# Replacements in a minibinder against E2 family protein E

The target is bacterial E2 family protein E, or possibly one domain of it.

Target sequence: MLTDILLQEIAGLRDGGYKVELIEGDGFANIILDDYPLPPMYNKQSTRLLLRIPISYPNGNPDMFWTAPDLLCEDGRTPTNADSLEDHLGQQWRRFSWHPQGWNPSIGNLSMYLEFVNNGLARAVKSNQ

Starting binder: SVIEILIIMIIILRRLLRRMERVLRAYANEEEDESEEEEDEEIQLMAQYIRLQRKAHRLKRMLERERKAQQ

Here is the predicted structure of the unmutated complex.
């Protein structure tokens, strides 16, 4: 069952103007953000973004993130640590196998996790891994 | 008015985003070795670019709400 903390954080994302879908399944709260902005050098300016939040959140930390399967670097290269495609929620996704460092359940939140996602997206698109 | 303030903020933020994008593309075009400190600066700038794009999106939504409220 989802905690009040996670539900409040999702409401905060919606108040910030993002379209957020929440789908529970397989021990996760699956959060889909539409039109998530990307840094330069990707082949798109935005993507759908999937976060898989453990039911034990915030004690269980989220890991990795997923984008539209056709997200590539604008030069056609596969982003670093993102060569796997996975099926989730009846759709195909590109998995970014990036891992947050130093998750602290007492202060960790979705906004901080999205900063981790931003750093990962920035690192994954650079040409010299 | 609130609408005028939001429009000005969006214009300023869009100009900043364009400047940051030009800097980031200049980094990507350099073929020489980069130090770890320069790589970290680029990563931080890219992450900041994403945050500012999110803020621009939020301001556009706020502007639309204000325009609807004044029908």
């Amino acid at each position: 069952m989802l905690t009040d903390i996670l539900l409040q954080e999702i409401a905060g994302l919606r108040d910030g103007g993002y379209k957020v879908e929440l789908i529970e399944g397989d021990g996760f709260a699956n959060i889909i953000l539409d039109d998530y902005p990307l840094p330069p050098m990707y082949n798109k300016q935005s993507t759908r973004l999937l976060l898989r939040i453990p039911i034990s959140y915030p004690n269980g930390n989220p890991d990795m993130f997923w984008t539209a399967p056709d997200l590539l670097c604008e030069d056609g290269r596969t982003p670093t640590n993102a060569d796997s495609l996975e099926d989730h929620l009846g759709q195909q996704w590109r998995r970014f196998s990036w891992h947050p460092q130093g998750w602290n359940p007492s202060i960790g939140n979705l906004s901080m996790y999205l900063e981790f996602v931003n750093n990962g997206l920035a690192r994954a698109v650079k040409s010299n891994q | 008015s609130v609408i005028e303030i939001l429009i000005i903020m969006i214009i300023i933020l869009r100009r900043l985003l364009r400047r940051m994008e030009r800097v980031l593309r200049a980094y990507a075009n350099e073929e020489e070795d980069e130090s770890e400190e320069e790589e970290d600066e680029e990563i931080q700038l890219m992450a900041q670019y994403i945050r500012l794009q999110r803020k621009a999106h939020r301001l556009k939504r706020m502007l639309e709400r204000e325009r609807k409220a004044q029908q």

All structures and binding changes here are computed predictions, and none has been checked by measurement.

## The helices facing target Pro39, Pro40 and Lys126

The first mutant is Glu42→Gln + Met46→Phe, in the binder's second helix. Glu42 forms a salt bridge with the target's Lys126, while Met46 rests against target Pro39, Met41 and Ala122. Predicted binding worsens sharply, and the starting design remains the running best. The mutant cannot be placed reliably on the target, and either the lost charge or the rigid ring could be responsible.

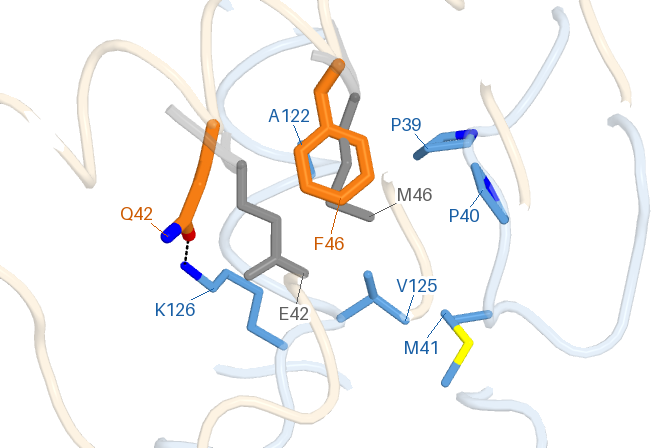
Glu42→Gln + Met46→Phe near target Pro39, Met41, Ala122 and Lys126, with old side chains gray, new ones orange and target residues blue. Each close-up shows one of several predicted models, with close polar atoms joined by dashes; the text follows the consensus of the predictions, so the two can differ.

Tyr49→Phe removes the hydroxyl from a ring lying against target Pro39 and Pro40. With this replacement, the target is expected to find the binder a far looser partner. No dependable complex emerges. Aromatic rings generally stack well on proline, so the old contacts do not explain the loss.

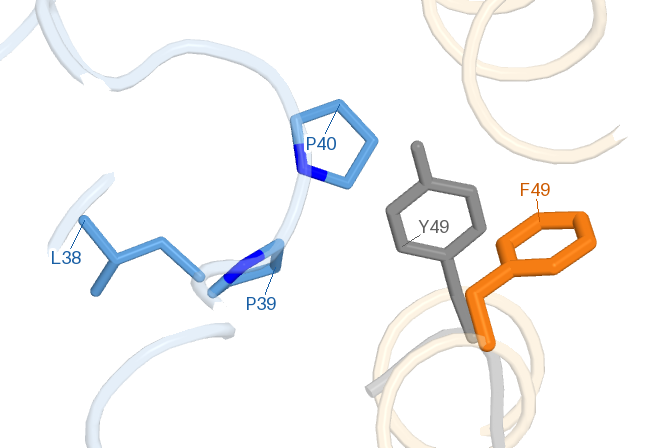
Tyr49→Phe beside target Leu38, Pro39 and Pro40.

Arg25→Lys + Glu42→Ala alters Arg25, in the first helix, which pairs with target Glu74, and Glu42, the partner of target Lys126. This is likely a major setback. The binding mode is again uncertain. Lysine offers fewer hydrogen bonds than arginine and alanine has no charge, so both pairings may suffer.

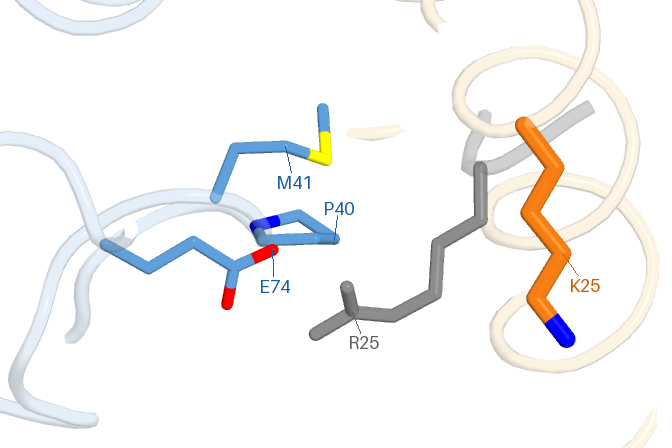
Arg25→Lys, overlaid on the earlier design's pose, near target Pro40, Met41 and Glu74.

Glu42→His changes only the acid paired with target Lys126. Versus the running best, this mutant is probably the stronger binder, and it takes over. His42 lies against Lys126, which now forms a salt bridge with the binder's loop residue Glu31, although Met46 parts from target Met41 and His57 loses its packing on target Gly17. Position 42 evidently needs no charge, perhaps because nearby acids can serve the lysine.

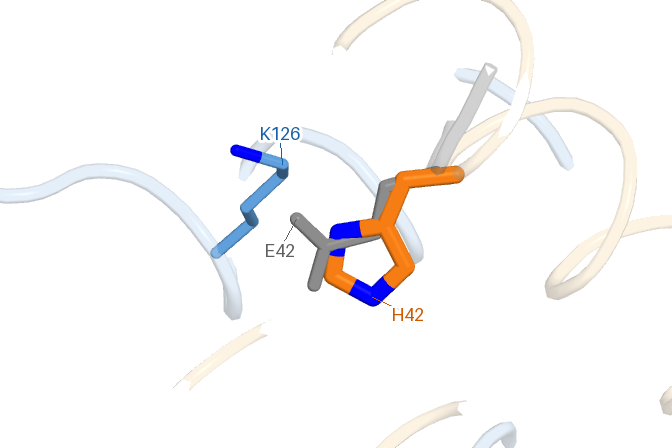
Glu42→His beside target Lys126.

Ala28→Leu enlarges a first-helix residue that only grazes target Met41. Predicted binding is lower, so Ala28 stays. The leucine reaches target Met41 and Lys126, and Arg25 gains contact with target Pro40, but Glu31 loses its salt bridge. The extra bulk may disturb the arrangement around Lys126.

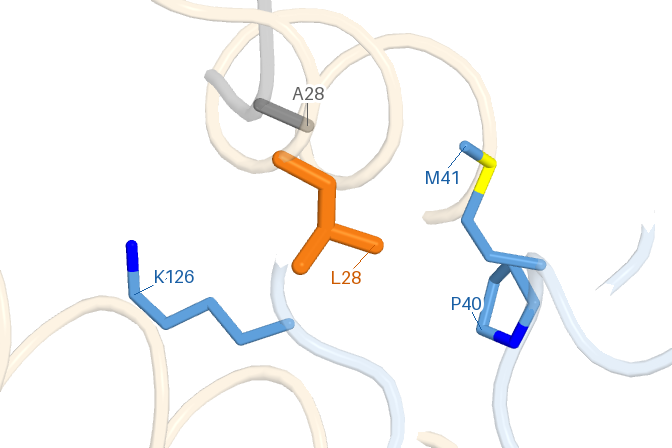
Ala28→Leu among target Pro40, Met41 and Lys126.

Glu34→Asp + Arg58→Asn shortens a loop acid paired with target Lys126 and a second-helix residue resting on target Gly16. The pair yields a binder predicted to match the running best, and is not kept. Asp34 has no lasting contact and Glu31 also releases Lys126. Meanwhile Asn58 hydrogen-bonds to the Gly16 backbone and Met46 regains target Met41, so gains may offset losses.

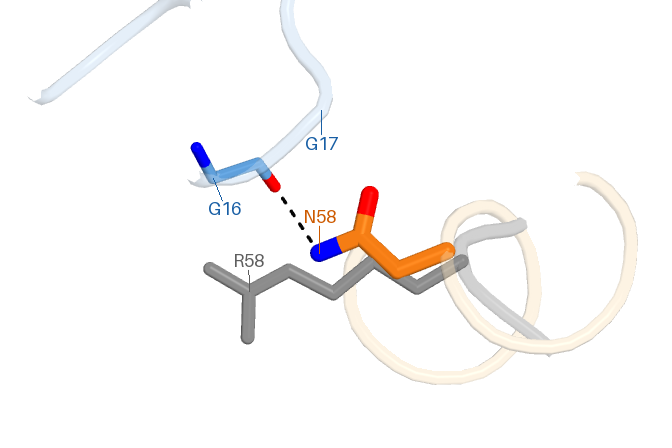
Arg58→Asn beside target Gly16 and Gly17.

## The middle of the second helix and its neighbors

In Ile43→Leu + Tyr49→Phe, the original isoleucine touches target Ala122, Arg123 and Lys126, and the tyrosine covers target Pro39 and Pro40. Computed binding worsens greatly. Phe49 keeps the prolines, but Leu43 misses Lys126, Glu31 loses its salt bridge, and Arg58 leaves target Gly16. Since Phe49 fared badly alone, the leucine need not be the main cause.

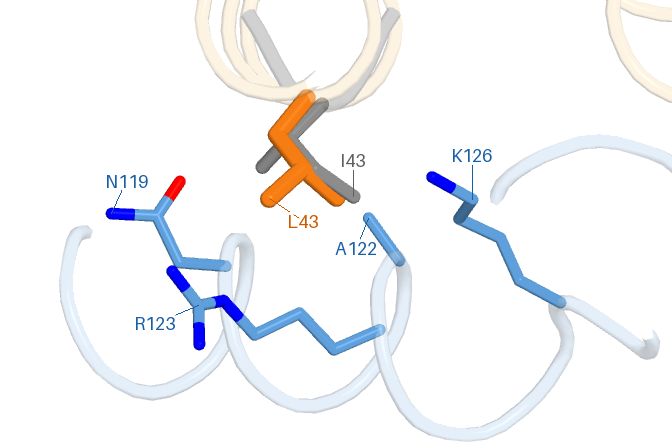
Ile43→Leu near target Asn119, Ala122, Arg123 and Lys126.

Ala47→Val + Tyr49→Arg replaces an alanine just brushing target Asn118 and Asn119, along with the ring on target Pro39 and Pro40. The target is predicted to find this a much looser partner. No convincing placement is found. A flexible, charged arginine seems a poor cover for prolines, though this pair cannot isolate its effect.

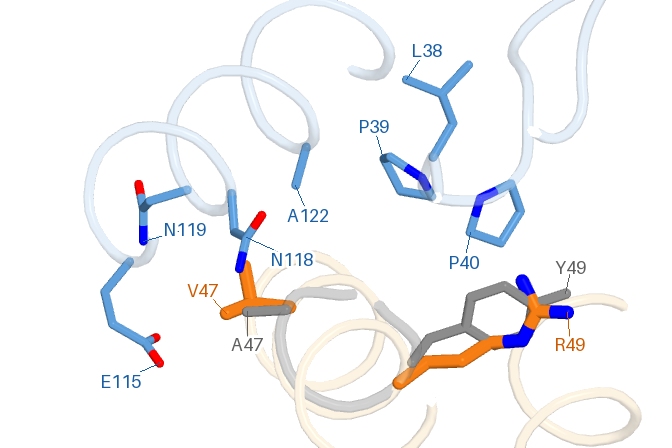
Ala47→Val + Tyr49→Arg near target Pro39, Pro40, Asn118 and Asn119.

Ile50→Leu reshapes a side chain seated against target Pro37, Pro39 and Asn118. It is likely a large setback. Leu50 trades Pro37 for target Leu38, and Glu31 loses its salt bridge. The isomers are equally large and similarly hydrophobic, which suggests that this site reads shape, favoring isoleucine's branch near the backbone.

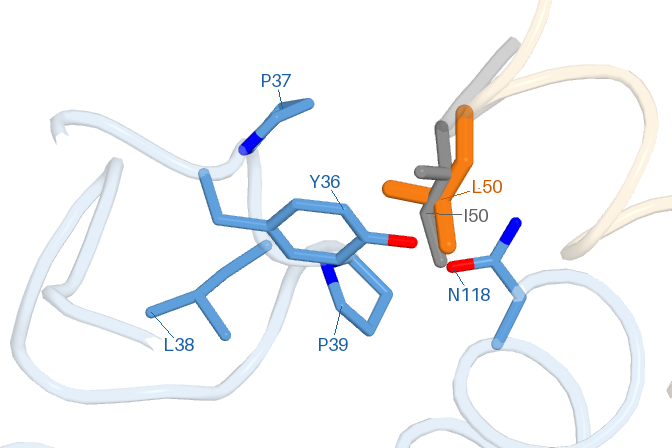
Ile50→Leu among target Pro37, Leu38, Pro39 and Asn118.

Met46→Trp + Ile50→Thr changes that same isoleucine and the methionine now touching target Pro39, Ala122 and Val125. Against the running best, this mutant is probably the weaker binder by far. Its position on the target is unresolved. Tryptophan may be too large, while threonine keeps the early branch but gives up nonpolar surface.

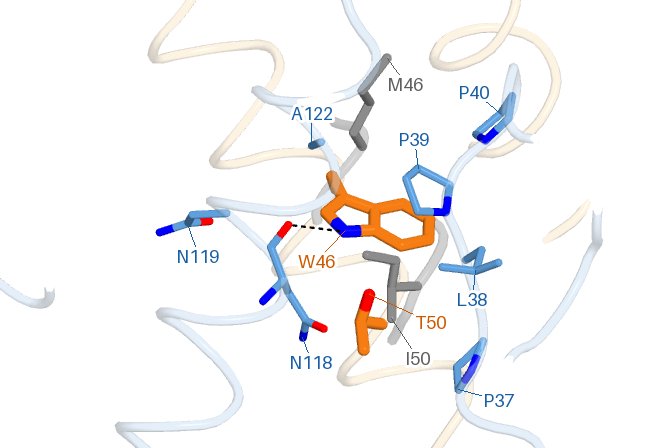
Met46→Trp + Ile50→Thr near target Pro37, Pro39, Asn118 and Ala122.

Arg25→Tyr + Arg51→Asn removes arginines paired with target Glu74 and Glu115, respectively; Arg25 also touches target Met41. Binding is predicted to be lower. Tyr25 lies against target Pro40, Met41 and Glu74, hydrogen-bonding to Glu74 and the Met41 backbone, while Asn51 only skims target Asn118. These contacts apparently do not repay the lost salt bridges, which include Glu31's.

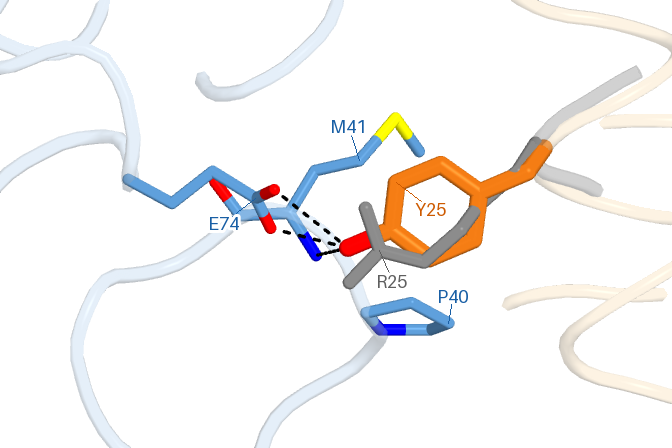
Arg25→Tyr near target Pro40, Met41 and Glu74.

Ile43→Leu + Ala47→Val revisits the isoleucine on target Ala122, Arg123 and Lys126 and the alanine near target Asn118 and Asn119. It yields a binder modelled as equivalent to the running best, which still carries only Glu42→His. Val47 settles against both asparagines and Arg54 hydrogen-bonds to target Tyr18, while Leu43 and Glu31 lose Lys126. Better filling at 47 may balance a poorer fit at 43.

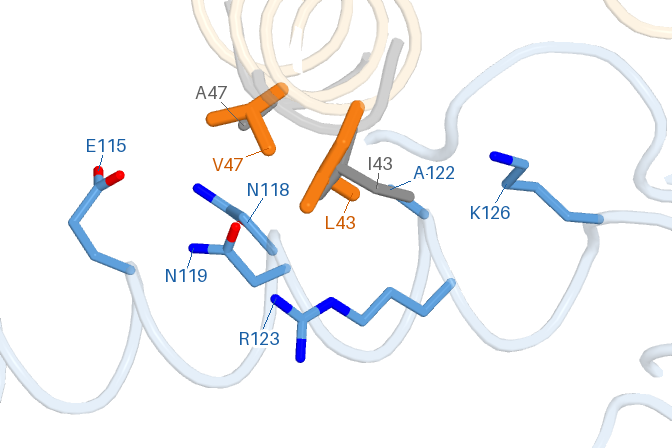
Ile43→Leu + Ala47→Val near target Asn118, Asn119, Ala122, Arg123 and Lys126.

## The target surface around Gly17 and Tyr18

Arg54→Leu + Arg61→His replaces second-helix arginines resting on target Tyr18 and Gly17, respectively. Predicted binding improves, and both replacements join the running best. Leu54 nestles against target Tyr18, Tyr36 and Pro37, with its backbone hydrogen-bonded to Tyr18. His61 covers target Gly16 and Gly17 and hydrogen-bonds to the backbone of target Asp15. Ile50 gains target Tyr36 and Leu121, and Arg65 pairs with Asp15, although Glu31's salt bridge goes.

Leucine plausibly suits this cluster of rings better than a charged arginine, and histidine can lie close against glycines, but the credit cannot be divided.

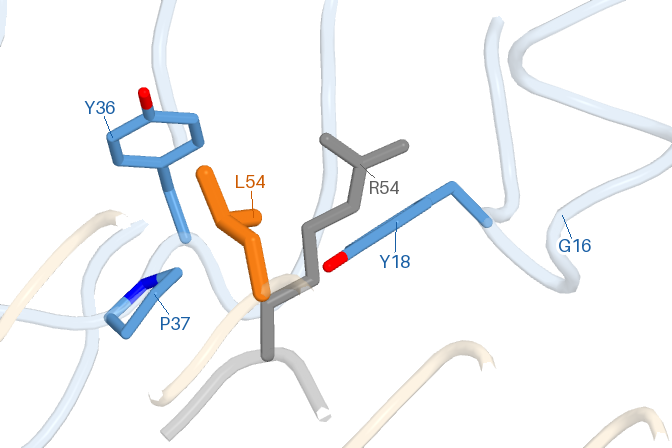
Arg54→Leu among target Gly16, Tyr18, Tyr36 and Pro37.

## The binder's loop and second helix

Glu30→Lys + Ala47→Val reverses a loop charge with no lasting target contact and enlarges the alanine now touching target Asn118. The target is expected to find this a tighter partner, and it becomes the running best. Val47 contacts both Asn118 and Asn119, while Ile50 leaves target Leu121 and Arg51 packs less against target Glu115. Valine may fill spare room, but Lys30, though still clear of the target, could contribute through long-range electrostatics.

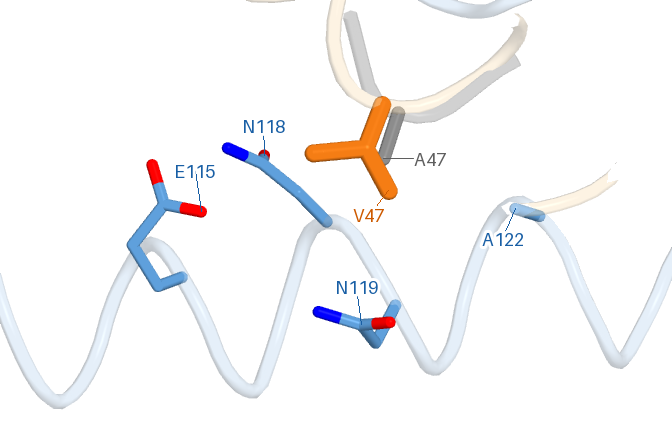
Ala47→Val near target Glu115, Asn118, Asn119 and Ala122.

Glu32→Pro + Ile43→Leu changes another loop residue without a stable contact, plus the isoleucine spanning target Ala122, Arg123 and Lys126. This is likely a setback. Pro32 just grazes target Gln129, and Leu43 again misses Lys126. That lysine loses its salt bridge to Glu34 and pairs with Glu39 instead. Either a stiffened loop or the altered branching could be the cause.

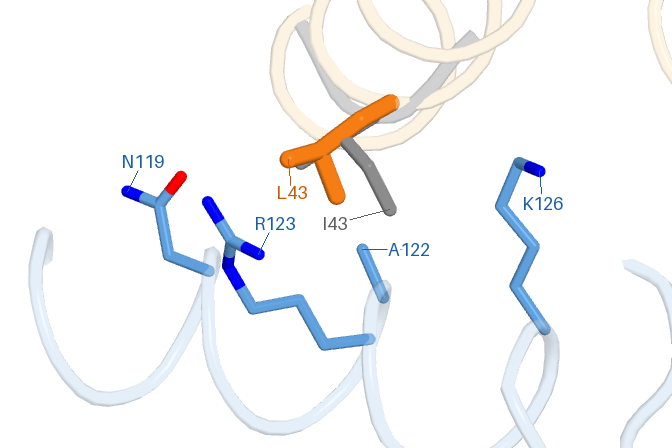
Ile43→Leu beside target Asn119, Ala122, Arg123 and Lys126.

Met46→Leu + Tyr49→Phe alters the methionine on target Pro39 and Ala122 and the tyrosine on target Pro39 and Pro40. Versus the running best, this is probably an equally good binder, and it is not adopted. Both new side chains preserve those contacts. Phe49 was costly earlier, so its effect seems to depend on the surrounding sequence; the hydroxyl is not always required.

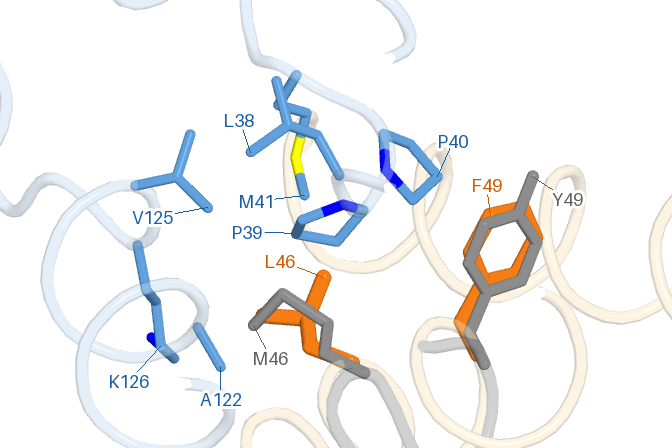
Met46→Leu + Tyr49→Phe near target Pro39, Pro40 and Ala122.

Ile43→Tyr puts a large ring where isoleucine meets target Ala122, Arg123 and Lys126. Computed binding is much lower. Tyr43 keeps Ala122 and Arg123 but not Lys126, and Glu39 also stops packing against that lysine. The site appears better suited to a compact, branched side chain.

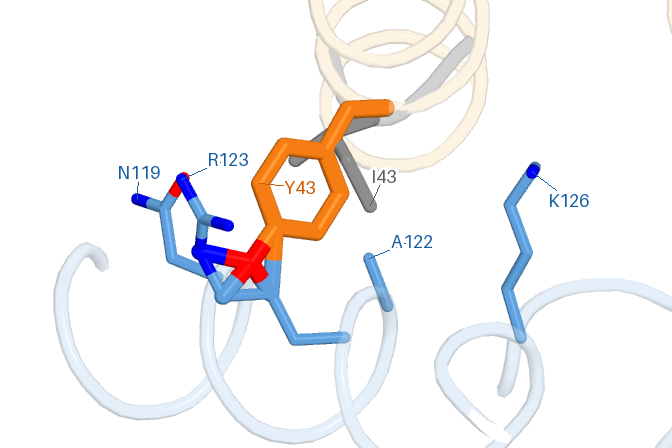
Ile43→Tyr near target Asn119, Ala122, Arg123 and Lys126.

Ile43→Leu + Tyr49→Phe returns on the current running best, where Ile43 still touches target Ala122, Arg123 and Lys126 and Tyr49 covers the prolines. It yields a binder predicted to be looser, and is set aside. Both new residues retain the old contacts, even Lys126, and Gln53 gains a hydrogen bond to the backbone of target Leu38. The contacts do not account for this loss.

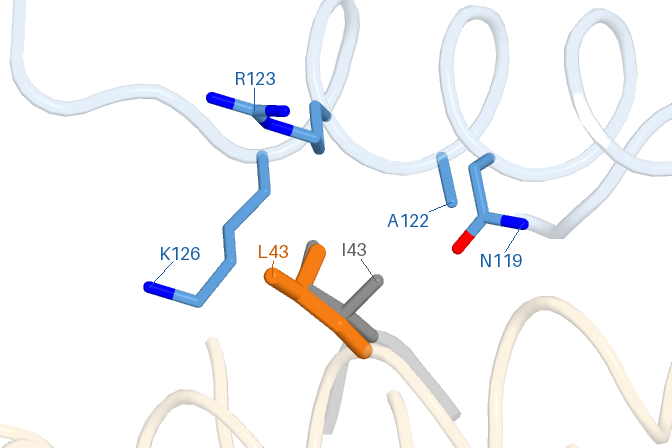
Ile43→Leu against target Asn119, Ala122, Arg123 and Lys126.

## The interface as a whole

The best design overall carries Glu30→Lys + Glu42→His + Ala47→Val + Arg54→Leu + Arg61→His. It is predicted to bind far better than the starting design, with a confidently modelled interface.

Final binder: SVIEILIIMIIILRRLLRRMERVLRAYANKEEDESEEEEDEHIQLMVQYIRLQLKAHRLKHMLERERKAQQ

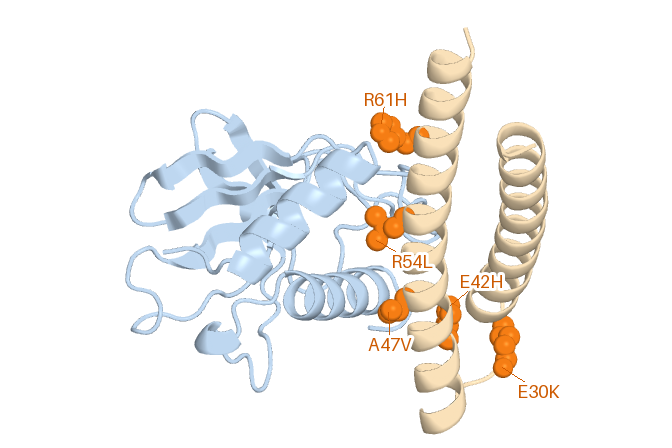
The final complex, with the target pale blue, the binder pale orange and side chains that differ from the start as orange spheres.

The predictions favor a closely fitted, mostly nonpolar face on the binder's second helix. Ile43 suits target Ala122, Arg123 and Lys126, and Ile50 suits target Pro39 and Asn118. Between them, the best design has a medium-sized hydrophobe at 46, valine at 47 and an aromatic ring at 49, with tyrosine the safer choice over the target's prolines. Farther along, Leu54 against target Tyr18, Tyr36 and Pro37 is favored together with His61 by target Asp15, Gly16 and Gly17.

Around this core, the predictions favor keeping Arg25 and Arg51 opposite target Glu74 and Glu115. Target Lys126 is served by His42, which hydrogen-bonds to it in the final model, and by an acid such as Glu34. They argue against leucine at 28 or 50 and tyrosine at 43 and, less firmly because the replacements came in pairs, against leucine at 43, large rings at 46 and arginine at 49.